Mutating a nanobody against a heme biosynthesis enzyme from Cytophagales

A helix-borne phenylalanine was the landmark of this site, its ring contacted by all three CDR loops of the starting nanobody. The target was a heme biosynthesis enzyme from Cytophagales, possibly just one domain of it. All structures and outcomes here were computed, with each change in binding taken from how a structure prediction model rated that variant's interface.

Target sequence: MNSDRIKLLEQYITDDPDDPFNHYALGLELSKTDKPKAKKIFDDLISKKPEYVPTYYQAALVCLELSLTEQAVVIINQGIIKAKEQTNLKAANELRSLLDELE

Starting nanobody: QVQLVESGGGLVQAGGSLRLSCAASGRTSSIAIMGWFRQAPGKERESVAAIRWSSGSTHYADSVKGRFTISRDNSKNTVYLQMNSLKPEDTAVYYCAALTLDSSAPGQVEMYWGQGTQVTVSS

Structure prediction before any mutation:
């Protein structure tokens, strides 16, 4: 576990709670060791910052690792819509590829 | 992919000042946050100050608030730490750090470190 990274992100979240990067980075680090907590962080990000496209791919992966396949499909489809709205074709394609693997 | 080089450390009397610099090179466009950590002998490394690269928003550890100031020069990819009213307990190796967002799929967050610069505050 990279405690320096977590300490920095937690301190920064206290000072700038509206920056989605800090929450995303913390969720990504926690997804390695505490998937339920990572899921909560990503769910909050989708609710409060739906335009932050990086969240959707990682949130879907955490859901799949928790055997929550239907939630993952919903999240992926939400992410594709947001990525296309921003002309972020790379993110849209990555999300579609993940969706295709779920049939 | 990001290299960090610190400078400005040294020996100073209590009450004095030092200014640390950290220059970043390499894939600097991926930098999201830059900042400073420190580690005293026998202690865990701790966060000191950080700056959000895009907005300039800053954060400080409680132990340095009001005495230390972090700033940046985006044209040189450099952050500075102005350390005033130094105390013996500020003695440590100071490390520059950068947190990056790699936008490849999936977006990965990485942390890079400098080699460290010694700050010694004598009474």
């Amino acid at each position: 576990m990279n405690s320096d990274r977590i300490k920095l992100l937690e301190q920064y979240i206290t000072d700038d709670p509206d920056d989605p990067f800090n929450h995303y980075a913390l969720g990504l680090e926690l997804s390695k060791t505490d998937k339920p907590k990572a899921k909560k962080i990503f769910d909050d990000l989708i609710s409060k910052k739906p335009e932050y496209v990086p969240t959707y791919y990682q949130a879907a992966l955490v859901c799949l690792e928790l055997s929550l396949t239907e939630q993952a499909v919903v999240i992926i489809n939400q992410g594709i819509i947001k990525a296309k709205e921003q002309t972020n074709l790379k993110a849209a394609n990555e999300l579609r590829s993940l969706l295709d693997e779920l049939e | 992919q990001v290299q960090l080089v610190e400078s400005g450390g040294g020996l100073v009397q209590a009450g004095g000042s030092l200014r640390l610099s950290c220059a970043a090179s390499g894939r600097t466009s991926s930098i999201a946050i830059m900042g400073w950590f420190r580690q005293a002998p026998g202690k865990e490394r701790e966060s000191v100050a950080a700056i959000r690269w895009s907005s300039g928003s800053t954060h400080y550890a409680d132990s340095v608030k009001g005495r230390f100031t972090i700033s940046r020069d985006n044209s040189k990819n450099t952050v500075y730490l102005q350390m005033n009213s130094l105390k013996p307990e500020d003695t440590a190796v100071y490390y520059c750090a950068a947190l990056t967002l790699d936008s490849s799929a999936p977006g990965q967050v990485e942390m890079y470190w400098g080699q460290g610069t010694q700050v010694t505050v004598s009474s």

Numbering runs sequentially along each chain, without an antibody scheme. Every mutation was in the nanobody, and each design was built on and compared with the best so far, called the working design.

1. Gly107→Leu changed a CDR3 residue whose backbone hydrogen-bonded to the target's Tyr24. The design scored far below the starting nanobody and was dropped. No reliable pose emerged. Glycine fits tight spaces and adopts backbone angles that other residues resist, and leucine probably compromised one of those abilities.

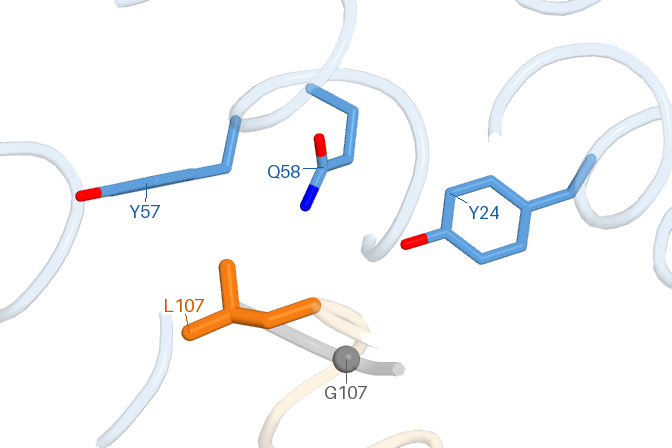
Gly107→Leu laid onto the earlier pose near target Tyr24, Tyr57 and Gln58, with the old residue gray, the new one orange and target residues blue. Only one of the repeated predictions is pictured each time, with dashes for its possible hydrogen bonds; only those that persist from model to model count as bonds in the text.

2. Leu101→Phe + Gly107→Arg altered two CDR3 residues, the leucine resting on the target's Phe21 and the glycine bonded to its Tyr24. This pair underperformed in silico and was discarded. The model could not place it with confidence. Losing the glycine may have been enough, although the phenylalanine's share could not be separated.

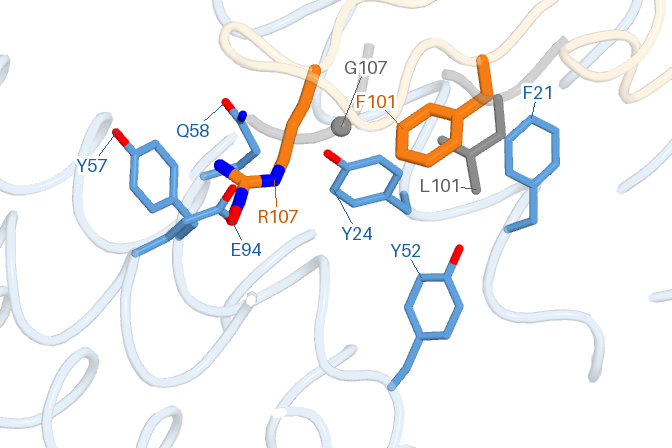
Leu101→Phe + Gly107→Arg near target Phe21, Tyr24 and Tyr57.

3. Arg52→Pro + Gly107→Lys combined another replacement of that glycine with a CDR2 change. Arg52 had formed a salt bridge with the target's Asp19, lain against Phe21 and made a backbone hydrogen bond to Tyr12. Predicted to bind worse, the design was set aside. Its pose was uncertain, but proline has neither a charge nor a backbone NH, so either mutation could have been costly.

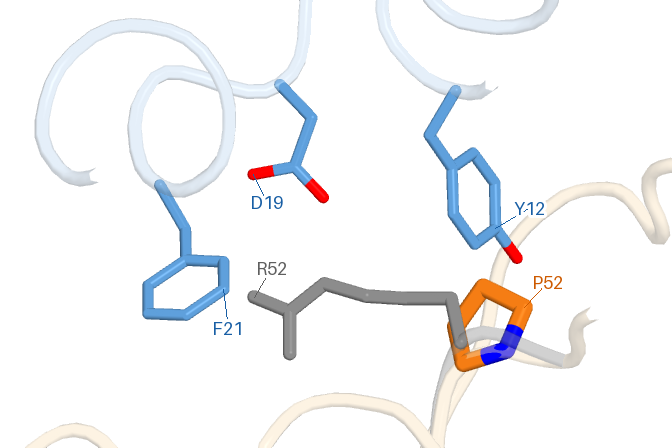
Arg52→Pro laid onto the earlier pose near target Tyr12, Asp19 and Phe21.

4. Leu99→Gln + Val109→Tyr replaced two aliphatic CDR3 residues. Leu99 had touched the target's Arg5, Leu8, Leu9 and Phe21, while Val109 met Phe21, Ala25 and Leu28 and bonded to Arg5 through its backbone. The mutations were predicted to diminish binding and were not kept. No dependable pose resulted. A polar amide may have suited this greasy patch poorly, or tyrosine may have crowded it.

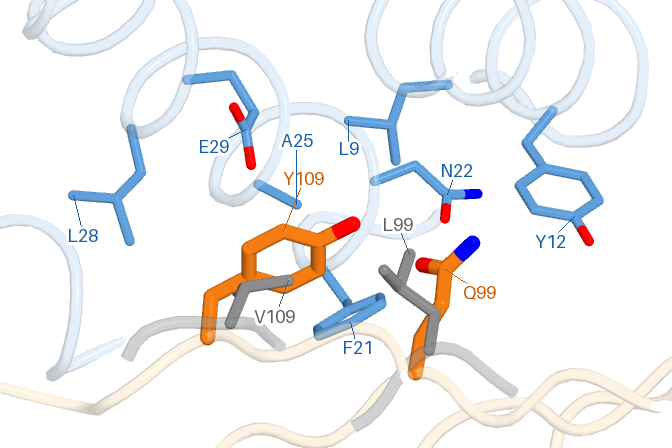
Leu99→Gln + Val109→Tyr near target Leu9, Phe21, Ala25 and Leu28.

5. Ser104→Asp + Ala105→Asp added negative charge to CDR3, where both old residues had grazed the target's Lys90 and the alanine also grazed Glu94. The design underperformed badly in silico and was dropped. Without a trustworthy pose the cause was unclear, though repulsion from Glu94 may have outweighed any attraction to Lys90.

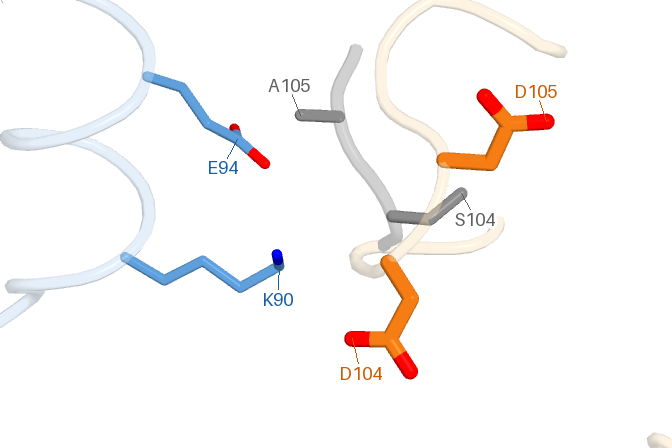
Ser104→Asp + Ala105→Asp beside target Lys90 and Glu94.

6. Ser57→Asp changed a CDR2 residue with a backbone hydrogen bond to the target's Tyr12. It was predicted to bind more weakly, so serine stayed. The placement was again unreliable. The target carries Asp15, Asp16 and Asp19 along this stretch, and another carboxylate was plausibly unwelcome.

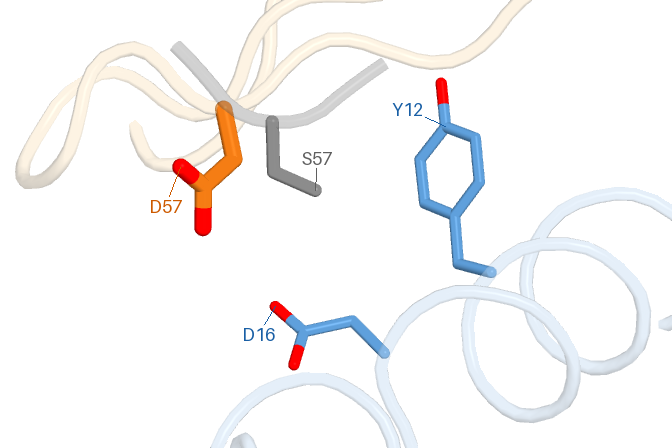
Ser57→Asp near target Tyr12 and Asp16.

7. Ala50→Gly + Leu99→Ile involved a CDR2 methyl group resting on the target's Tyr12 and the leucine spanning its Arg5, Leu8, Leu9 and Phe21. The result scored below the working design, which was still the original nanobody and remained so. No convincing pose was found. Removing the methyl or moving the leucine's branch point could each have loosened the fit.

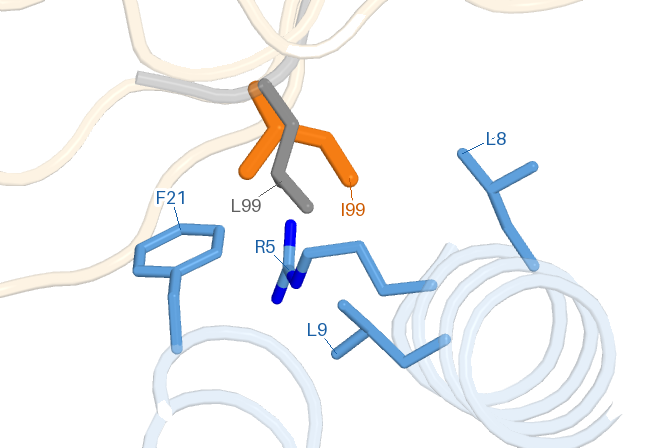
Leu99→Ile among target Arg5, Leu8, Leu9 and Phe21.

8. Pro106→Arg replaced a CDR3 proline that leaned on the target's Tyr57. It was predicted to boost binding greatly and became the working design. Arginine kept that packing, added a hydrogen bond to Tyr57 and bonded through its backbone to the target's Tyr24 and Gln58. Nearby, the nanobody's Leu101 reached target Tyr24 and its Ala105 bonded to target Glu94, while its framework Ser47 lost a bond to target Gln11. A long polar side chain and a freed backbone NH probably helped seat the loop.

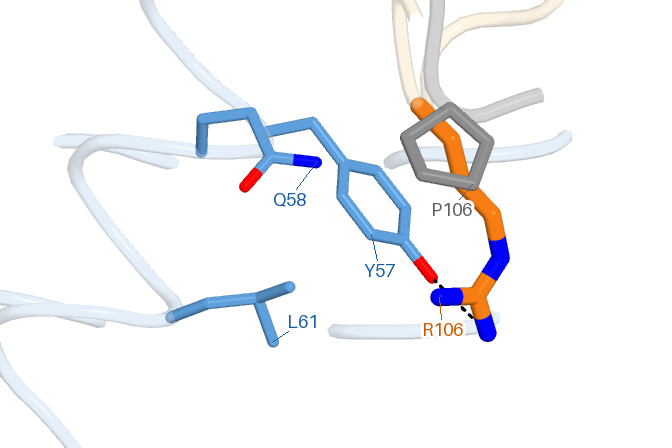
Pro106→Arg beside target Tyr57, Gln58 and Leu61.

9. Ala105→Gly + Met111→Leu changed two CDR3 positions. The alanine had touched the target's Tyr57, Ala91 and Glu94, with a backbone bond to the last, and the methionine lay against Arg5. This design outperformed the working design in silico, and both mutations were carried forward. Leucine preserved the Arg5 contact. Glycine only skimmed the target, but the nanobody's Arg106 now packed against target Glu94, suggesting that a smaller, more flexible neighbor let it settle there.

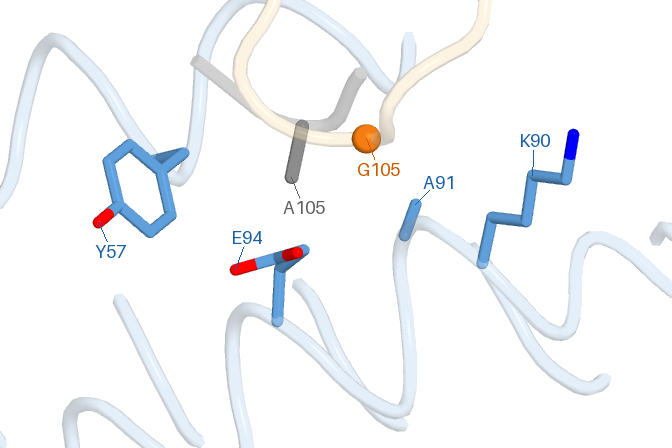
Ala105→Gly near target Tyr57, Lys90, Ala91 and Glu94.

10. Gly105→Ala restored the methyl where glycine had lightly brushed the target's Tyr57, Lys90, Ala91 and Glu94. The reversion was predicted to bind worse, so glycine was retained. Alanine recovered its old contacts, but the nanobody's Arg106 lost both its packing and its salt bridge with target Glu94. This single change showed that glycine itself was favored, perhaps because it allowed that charge pair.

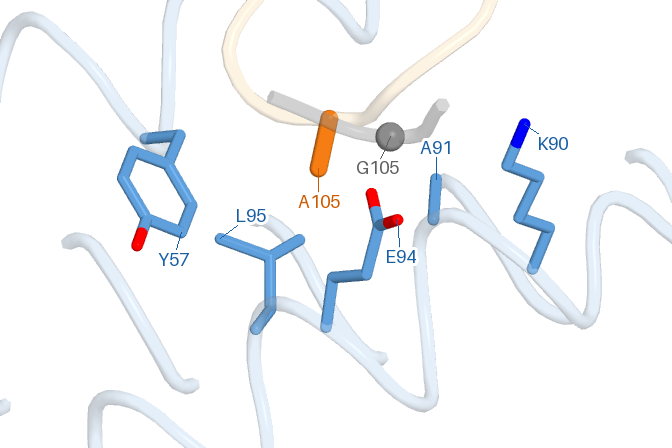
Gly105→Ala near target Tyr57, Ala91 and Glu94.

11. His59→Arg + Leu111→Ile altered the leucine on the target's Arg5 and a CDR2 histidine that touched Gln11, Tyr12 and Asp15, hydrogen-bonding to the aspartate. The pair scored below the working design and was dropped. Isoleucine still met Arg5, and arginine formed a salt bridge with Asp15, while the nanobody's Arg52 left target Phe21 and paired with Asp16. These contacts did not readily explain the decline.

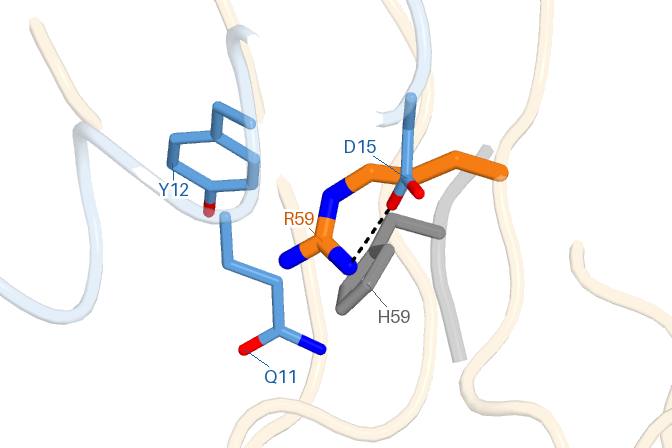
His59→Arg beside target Gln11, Tyr12 and Asp15.

12. Gly105→Asn + Leu111→Pro replaced the glycine skimming the target's Glu94 region and the leucine on its Arg5. Binding was predicted to be weaker, and neither mutation was kept. Asparagine only grazed Glu94, and proline hardly reached Arg5. The nanobody's Arg106 lost its bond to target Tyr57 and, as with alanine next door, its salt bridge to Glu94. That repeated loss was a plausible cause, though proline may also have contributed.

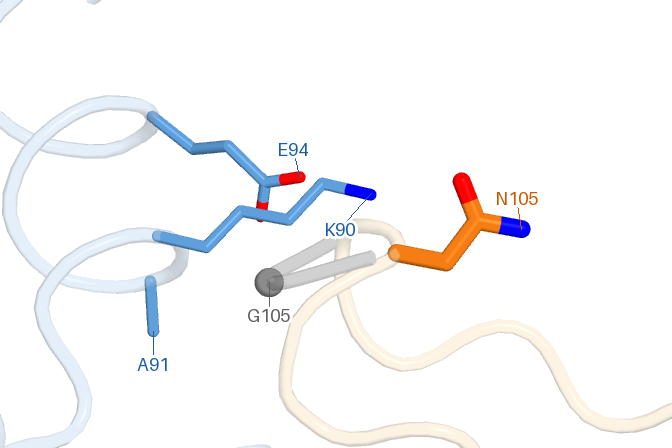
Gly105→Asn near target Lys90, Ala91 and Glu94.

13. Ile33→Tyr + Leu111→Glu changed a CDR1 residue lying on the target's Tyr12 and Phe21, along with the leucine against its Arg5. The design was predicted to bind much more tightly and took over as the working design. Tyrosine kept both aromatic contacts and added a hydrogen bond to target Asn22, while glutamate made a salt bridge with Arg5. The nanobody's Ser103 and Ser104 also gained backbone bonds to target Asn88 and Ala91, respectively. Both new side chains complemented their partners, but neither was tested alone.

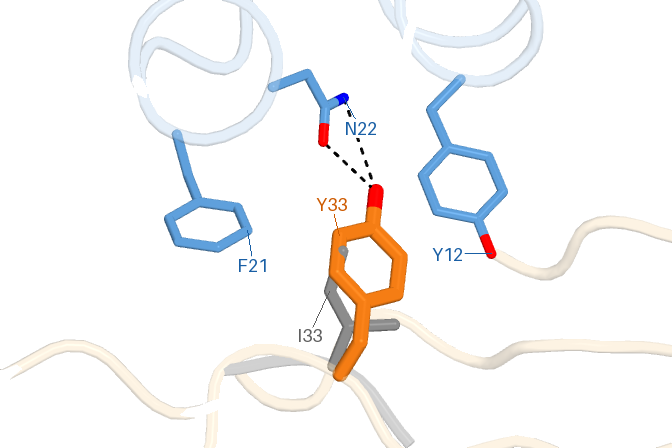
Ile33→Tyr against target Tyr12, Phe21 and Asn22.

14. Ser104→Val + Gln108→Leu made CDR3 more hydrophobic. The serine had shared a backbone-to-backbone bond with the target's Ala91, and the glutamine had only brushed Tyr24 and Gln58. The pair scored about level with the working design and was not adopted. Valine kept the bond and leaned on target Lys90, while leucine stayed peripheral. Side-chain identity apparently mattered little for these substitutions.

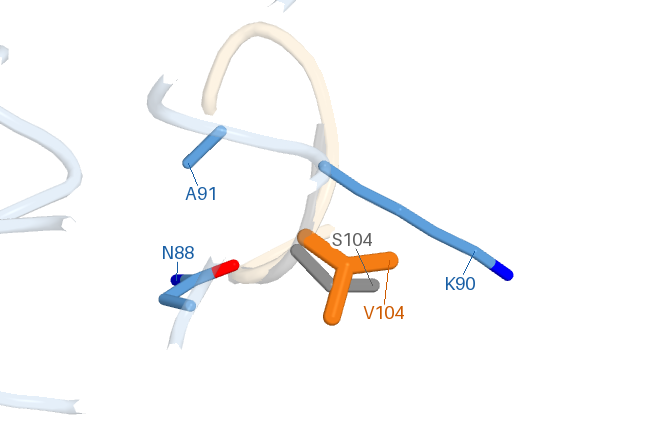
Ser104→Val near target Asn88, Lys90 and Ala91.

15. His59→Ile + Val109→Phe replaced the histidine bonded to the target's Asp15 and the valine now resting on its Tyr24 and Leu28. The mutations were predicted to diminish binding sharply and were discarded. Isoleucine could not supply the hydrogen bond, and phenylalanine met Ala25 and Leu28 but not Tyr24. CDR3 also lost its backbone bonds to target Asn88 and Ala91. The larger ring may have displaced the loop, although the missing histidine could have mattered as much.

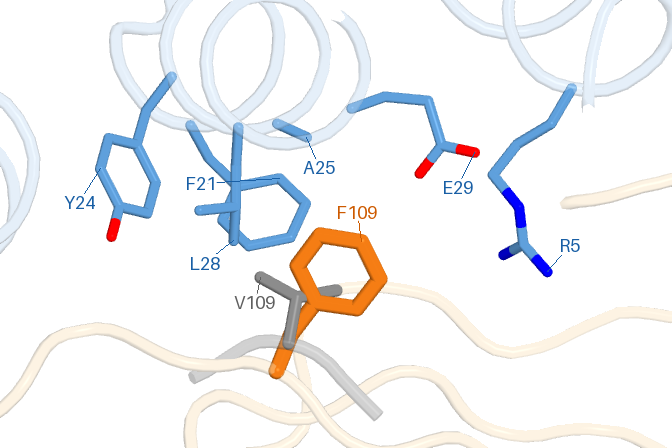
Val109→Phe near target Phe21, Tyr24, Ala25 and Leu28.

16. Ala32→Phe + His59→Arg enlarged a CDR1 residue touching the target's Phe21 and the histidine on its Tyr12 and Asp15. This design fell far below the working design in silico and was dropped. Phenylalanine still touched Phe21 and arginine paired with Asp15, but the pose shifted. Contact was lost between nanobody Ser47 and target Leu8, and between nanobody Arg52 and target Phe21. Extra bulk at either position may have forced the move.

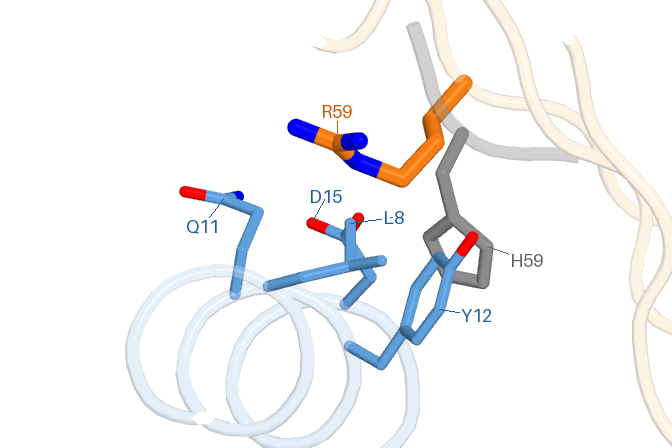
His59→Arg near target Leu8, Gln11, Tyr12 and Asp15.

17. Leu101→Asp put a charge where the CDR3 leucine had packed against the target's Phe21, Tyr24 and Pro54. It was predicted to bind worse, so leucine stayed. Aspartate still touched Phe21 and hydrogen-bonded to target Tyr52, but it gave up Tyr24 and Pro54, and the loop's backbone bonds to Asn88 and Ala91 disappeared. The new bond probably could not repay the lost nonpolar packing.

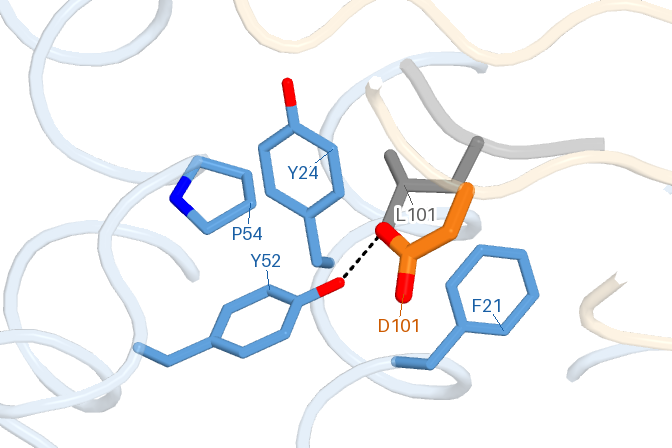
Leu101→Asp among target Phe21, Tyr24, Tyr52 and Pro54.

The best overall was design 13, carrying Ile33→Tyr + Ala105→Gly + Pro106→Arg + Met111→Glu. It scored far above the starting nanobody, and its interface was predicted with confidence.

Final nanobody: QVQLVESGGGLVQAGGSLRLSCAASGRTSSIAYMGWFRQAPGKERESVAAIRWSSGSTHYADSVKGRFTISRDNSKNTVYLQMNSLKPEDTAVYYCAALTLDSSGRGQVEEYWGQGTQVTVSS

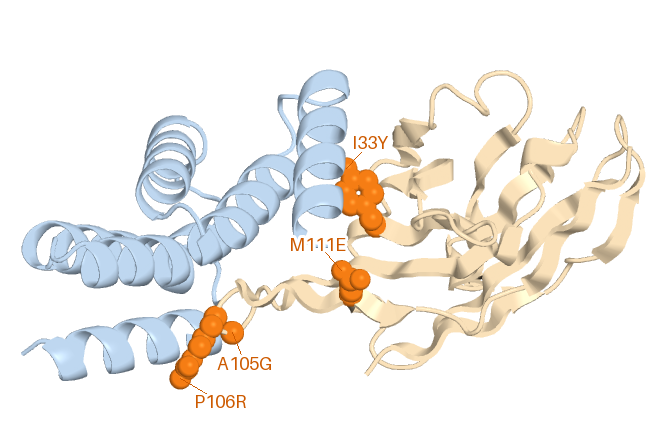
The final complex, with the target pale blue, the nanobody pale orange and side chains that differ from the start as orange spheres.

For this target, the predictions favored nonpolar cover over Phe21 and the neighboring Tyr12, Tyr24 and Leu28. The nanobody supplied it with Ala32, Tyr33, Ala50, Leu99, Leu101 and Val109. Around that core they favored matched polar partners: nanobody Arg52 for target Asp19, His59 for Asp15, Tyr33 for Asn22 and Glu111 for Arg5, with the last two supported only as a pair. The clearest single-mutation evidence favored the nanobody's Gly105, Arg106 and Gly107, an arginine reaching the target's Tyr57 and Glu94 between two flexible glycines.

The predictions disfavored aspartate at nanobody positions 57 and 101, aspartates at 104 and 105 together, and every replacement tried for Gly107. Designs with aromatic rings at 32 or 109, or with substitutes for His59 or Leu99, also fared worse, though always alongside another mutation. A new salt bridge or hydrogen bond did not guarantee better predicted binding, particularly when existing packing was lost with it.